Substitutions in a nanobody against a Tomitella fengzijianii metallo-endopeptidase

The target was the ImmA/IrrE family metallo-endopeptidase of Tomitella fengzijianii: MRVRIEVVDPGPGRLGSYSHRRRTIRLRPGMNRRQARSVLAHELAHAHRGDEPTGSGWMDLRAEREADRLAAEYLIEADEVRIAEVAYGPNWPAIAYELEVSDHLLAVWRAERRRKVTCG

The starting nanobody, numbered sequentially along its chain, was: EVQLVESGGGLVQTGDSLRLSCAASGSLSSDVLWAWFRQAPGKQRELVARVNYLGRARYADFAKVRFTISRDTAKQTVYLQMSSLRPEDTAVYYCAVDYRAKIYWGQGTQVTVSS

All structures and binding changes described here were computed predictions, not measurements.

The first candidate was Leu33Phe + Arg58Leu. The binder's Leu33, in CDR1, packed against target Asp79, Glu80 and Ile83, while its Arg58, in CDR2, lay near the like-charged target Arg37. Compared with the parent, meaning the best design so far, the computed outcome was strongly negative for binding. The model could not place the binder reliably, and neither substitution could be singled out as the cause.

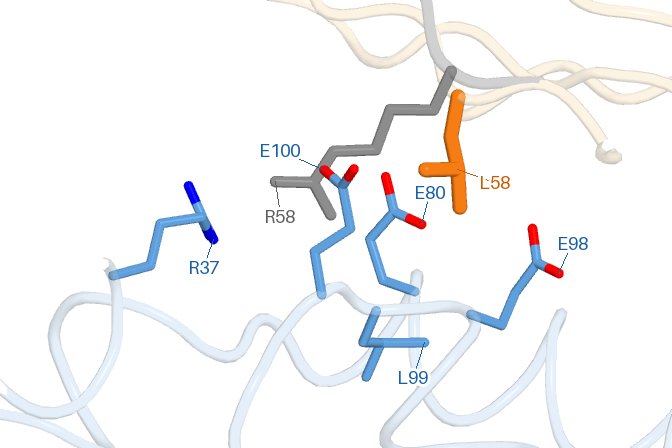
Arg58Leu laid onto the parent's pose near target Arg37, Glu80 and Glu100, with the old side chain gray, the new one orange and target residues blue. Only one of the repeated predictions is pictured each time, with dashes for its possible hydrogen bonds; some don't hold up in repeat predictions, and the text doesn't count them.

Leu33Ala shortened the binder side chain that rested on target Asp79, Glu80 and Ile83. This candidate was predicted to bind far more weakly than the parent. No dependable complex emerged, suggesting that this parent relied on the leucine's packing.

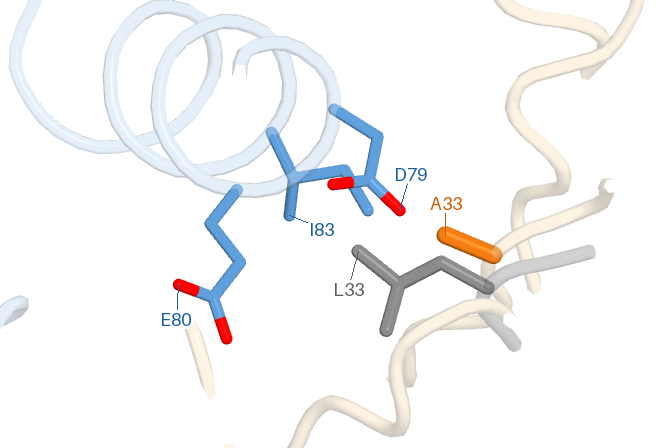
Leu33Ala beside target Asp79, Glu80 and Ile83.

Arg58Asp reversed the binder's charge next to target Arg37. Per the model, it probably lowered affinity sharply, and the binding position became uncertain. Although aspartate might suit Arg37, the target's Glu80 and Glu100 were also nearby and may have repelled it.

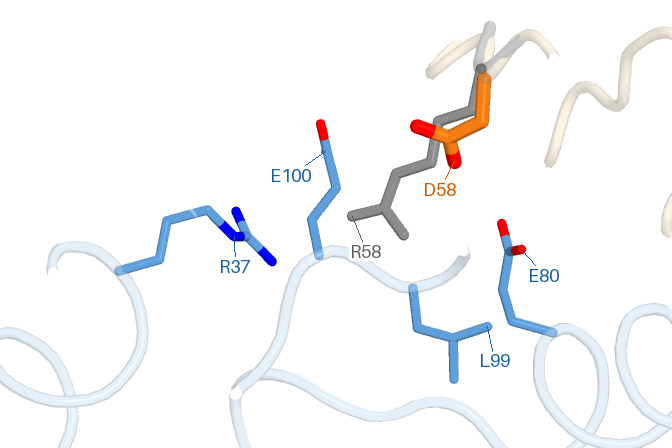
Arg58Asp laid onto the parent's pose near target Arg37, Glu80 and Glu100.

In CDR3, Asp98Gly removed a side chain that packed on target Asp79 and formed a salt bridge with target Arg82. Following this substitution, the modelled complex showed severely impaired binding. It had no trustworthy arrangement, plausibly because glycine could supply neither the charge nor the packing.

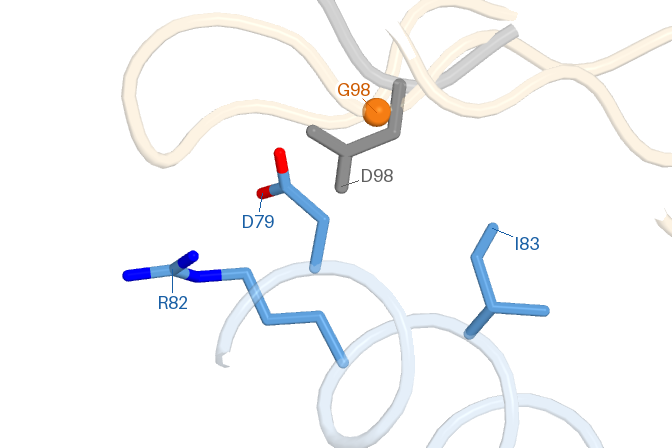
Asp98Gly beside target Asp79, Arg82 and Ile83.

Ile103Tyr put an aromatic ring at a CDR3 position that lay against target Arg82 and Ile83. Relative to the parent, the computed result was heavily negative for binding. The binder's placement was unresolved, perhaps because tyrosine was too bulky to fit against this helix.

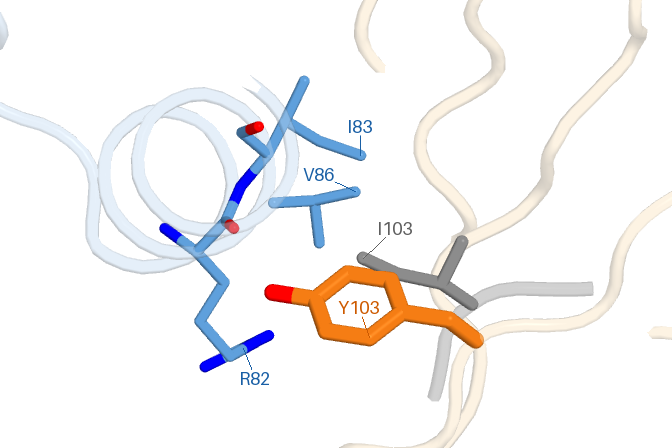
Ile103Tyr beside target Arg82, Ile83 and Val86.

Asp98Trp exchanged the binder's acidic partner for target Arg82, which also touched Asp79, for a large neutral ring. This binder was expected to bind much more weakly than the parent, and no convincing complex formed. Since glycine had fared similarly, the missing charge was a likelier explanation than size alone.

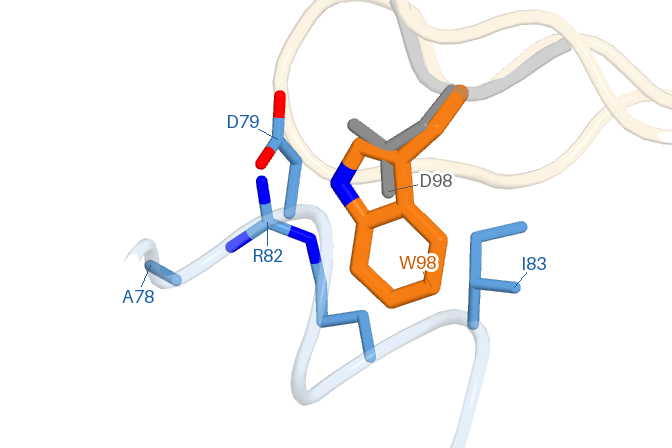
Asp98Trp laid onto the parent's pose near target Asp79, Arg82 and Ile83.

Leu54Gln made a CDR2 residue polar where it had no consistent contact with the target. According to the model, it probably boosted affinity, and this candidate became the parent. The glutamine made no lasting contact either, so the contacts did not explain the gain.

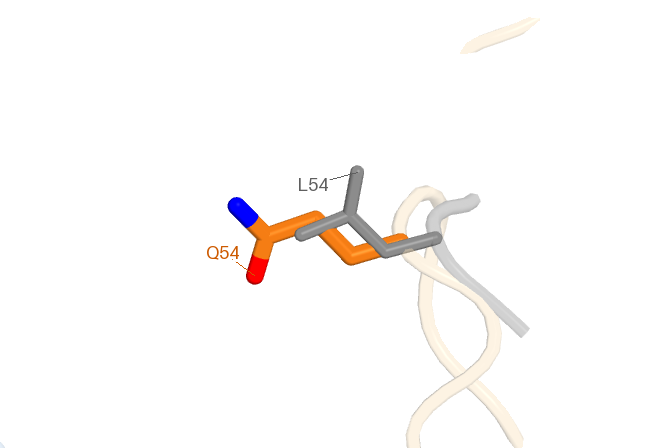
Leu54Gln, with no target residue close enough to be drawn.

Next came Arg50Asn + Ala101Asp. The binder's Arg50, in CDR2, formed salt bridges with target Glu80 and Glu98, packed on Glu98 and hydrogen-bonded to its backbone. Ala101, in CDR3, only grazed target Arg82. With both substitutions, predicted binding was greatly impaired and the complex was poorly defined. A short, neutral asparagine could hardly have bridged both glutamates, although Ala101Asp may also have contributed.

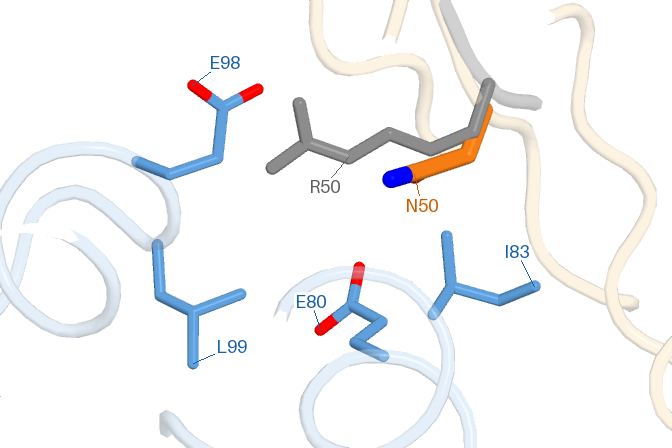
Arg50Asn among target Glu80, Ile83, Glu98 and Leu99.

Arg50Lys kept a positive charge on the binder between target Glu80 and Glu98. Against the parent, the computed outcome was negative for binding. Lysine retained both salt bridges and packed on Glu80, but lost the packing and backbone hydrogen bond at Glu98. Elsewhere, the binder's Arg58 gained packing and a salt bridge with target Glu100, while its Leu47 left target Ile83. Charge alone was apparently insufficient, and arginine's broad guanidinium group probably offered a better fit and richer hydrogen bonding.

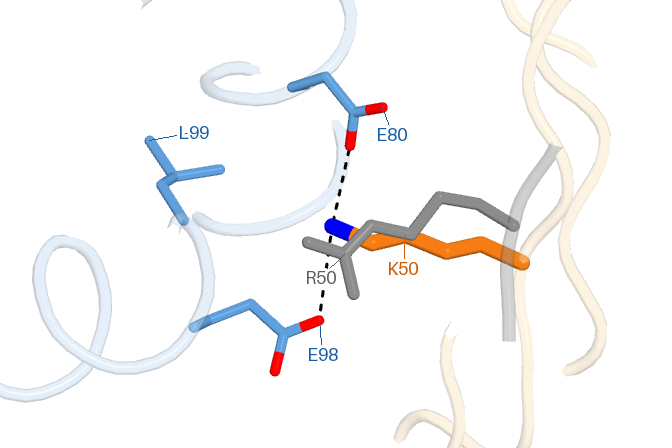
Arg50Lys beside target Glu80, Glu98 and Leu99.

Leu33Tyr placed a large polar ring where the binder's leucine met target Asp79, Glu80 and Ile83. This candidate was predicted to bind far less strongly than the parent, with no reliable placement. The ring may have crowded the target helix, as phenylalanine might have done earlier.

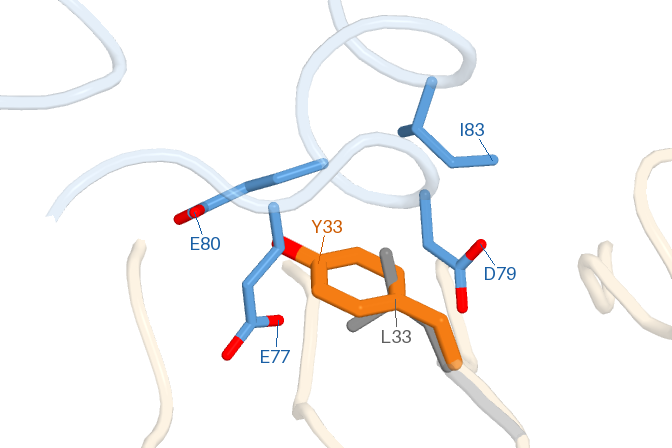
Leu33Tyr beside target Glu77, Asp79, Glu80 and Ile83.

Ala35Phe + Arg50Lys enlarged a CDR1 residue that packed on target Ile83 and again replaced the arginine bridging target Glu80 and Glu98. Per the model, the pair probably lowered affinity steeply, leaving the binding position undetermined. Arg50Lys alone had cost less, so phenylalanine likely added to the damage by colliding with Ile83.

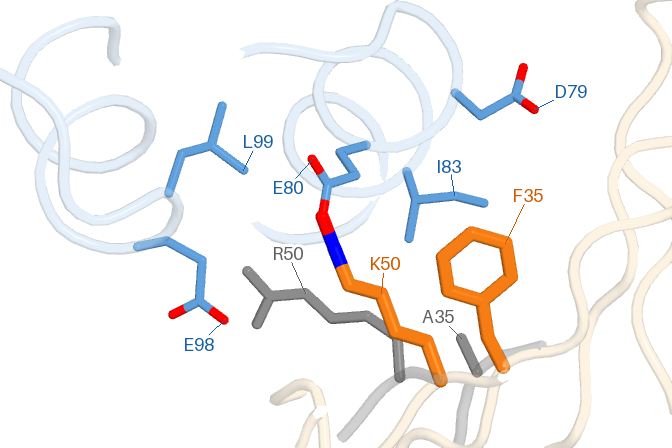
Ala35Phe + Arg50Lys near target Glu80, Ile83 and Glu98.

Leu33Ala + Tyr53His trimmed the binder's contact with target Asp79, Glu80 and Ile83 and changed a CDR2 tyrosine that had no steady partner. Following these substitutions, the modelled complex showed improved binding, and this candidate became the parent. Ala33 touched only Asp79, while His53 packed on target Glu77 and Asp79 and made hydrogen bonds to Asp79, including one through the backbone.

The surrounding contacts shifted too. The binder's Asn52 gained a hydrogen bond to target Glu80, Arg50 packed on Ile83, and Leu47 moved from Ile83 to Ala87. Its Phe37 also left Ile83, and its Asp61 lost a hydrogen bond to target Tyr97. Because Leu33Ala alone had fared badly, the smaller residue may have helped only by making room for histidine to reach this acidic patch. That remained an inference, since Tyr53His was never tried alone and Gln54 was now present as well.

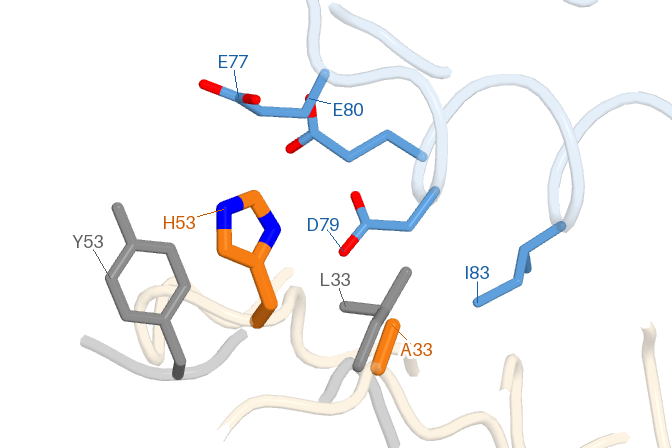
Leu33Ala + Tyr53His beside target Glu77, Asp79, Glu80 and Ile83.

Val32Pro altered a CDR1 residue that had no regular contact with the target. Compared with the parent, the computed outcome was about flat for binding, and the substitution was not kept. Proline also stayed clear of the target, which probably explained the tolerance, although the binder's Ile103 gained packing on target Val86.

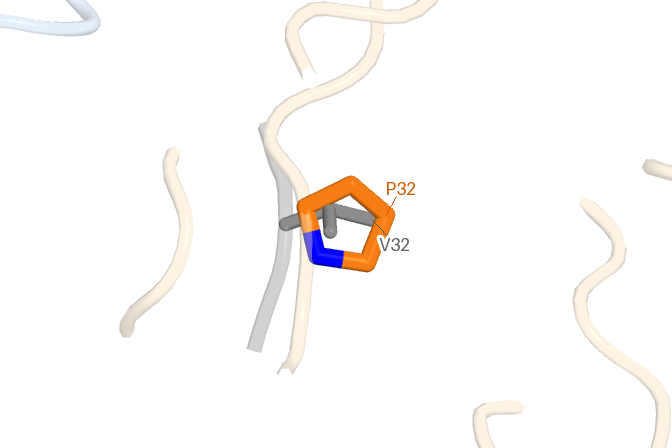
Val32Pro, with no target residue near enough to be shown.

Arg58Asn replaced a binder arginine that now formed a salt bridge with target Glu100 while lying near target Arg33 and Arg37. This binder was predicted to bind about as strongly as the parent, which was retained. Asparagine only brushed Glu80 and Glu100, so the lost attraction and the relieved repulsion may have cancelled. Unlike the earlier aspartate, it brought no negative charge toward those glutamates.

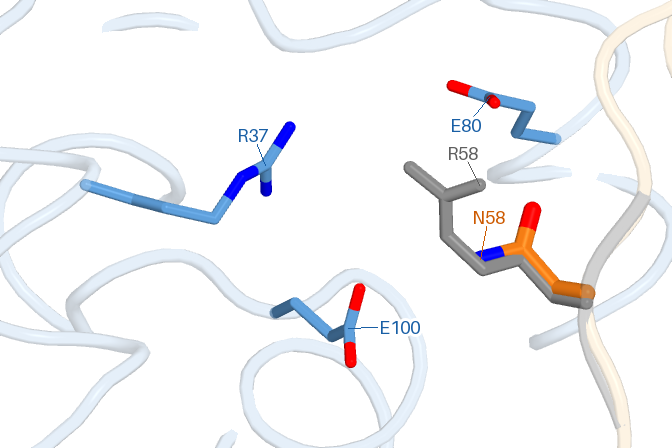
Arg58Asn near target Arg37, Glu80 and Glu100.

Val32Pro + Ala101Gly combined a change at the non-contacting CDR1 position with removal of a methyl group that now packed on target Arg82. By the model's account, the pair probably did little to affinity, and the parent stayed. Pro32 again found no steady partner, Gly101 scarcely reached Arg82, and the binder's Asp98 no longer sat close to the like-charged target Asp79. As Val32Pro alone had been neutral, the methyl group seemed dispensable.

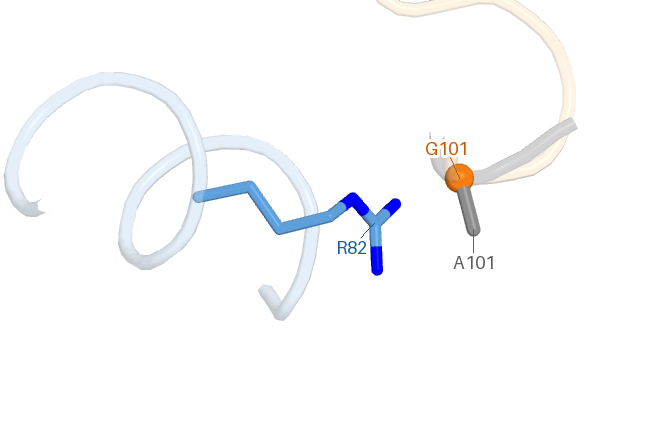
Ala101Gly beside target Arg82.

Ala101Trp + Ile103Lys changed two CDR3 residues, the alanine resting on target Arg82 and the isoleucine lightly touching target Ile83 and Val86. With this pair, the complex showed badly impaired predicted binding and no credible geometry. Tryptophan may have been too large, or lysine unsuited to a hydrophobic patch beside Arg82, but their effects could not be separated.

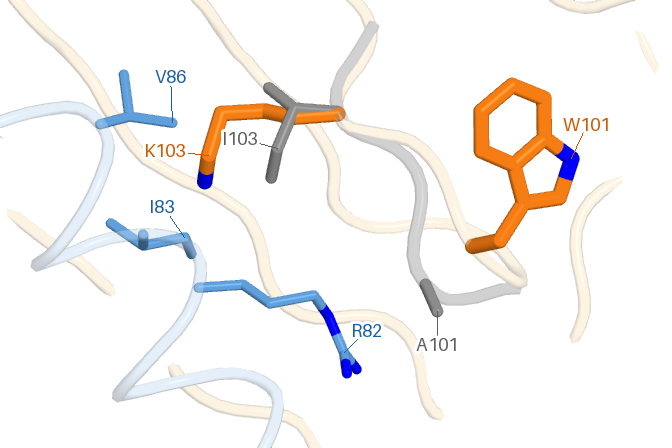
Ala101Trp + Ile103Lys laid onto the parent's pose near target Arg82, Ile83 and Val86.

The best design overall carried Leu33Ala + Tyr53His + Leu54Gln: EVQLVESGGGLVQTGDSLRLSCAASGSLSSDVAWAWFRQAPGKQRELVARVNHQGRARYADFAKVRFTISRDTAKQTVYLQMSSLRPEDTAVYYCAVDYRAKIYWGQGTQVTVSS

It was predicted to bind far better than the starting nanobody, with moderate confidence in the modelled interface. In this complex, the binder's Gln54 hydrogen-bonded to target Glu77, a contact not seen when it was introduced.

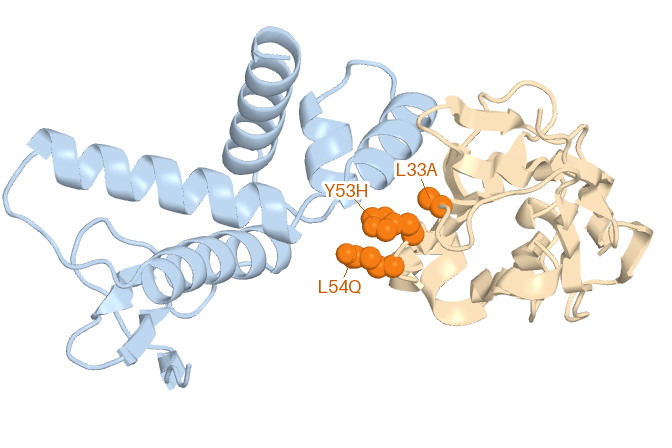
The whole final complex, with the target pale blue, the binder pale orange and the side chains that differ from the start as orange spheres.

The predictions favored a binder that met this target's acidic residues with positive charge and hydrogen bonds. Arginine at binder position 50 bridged target Glu80 and Glu98, where even lysine fell short. Asn52, His53 and Gln54 supplied polar partners for target Glu80, Asp79 and Glu77, with His53 accompanied by a small alanine at 33. An aspartate at binder position 98 answered target Arg82. The hydrophobic helix face of target Ile83, Val86 and Ala87 was covered by the binder's Ala35 and its framework residues Phe37, Leu47 and Trp105.

The predictions disfavored losing the charge at binder position 50 or 98, adding an acid at 58, placing tyrosine at 33 or 103, and shrinking Leu33 without the CDR2 changes. Bulky rings at 35 and 101 also looked risky, though they were tried only in combinations. Proline at 32, asparagine at 58 and glycine at 101 were tolerated but offered no predicted gain.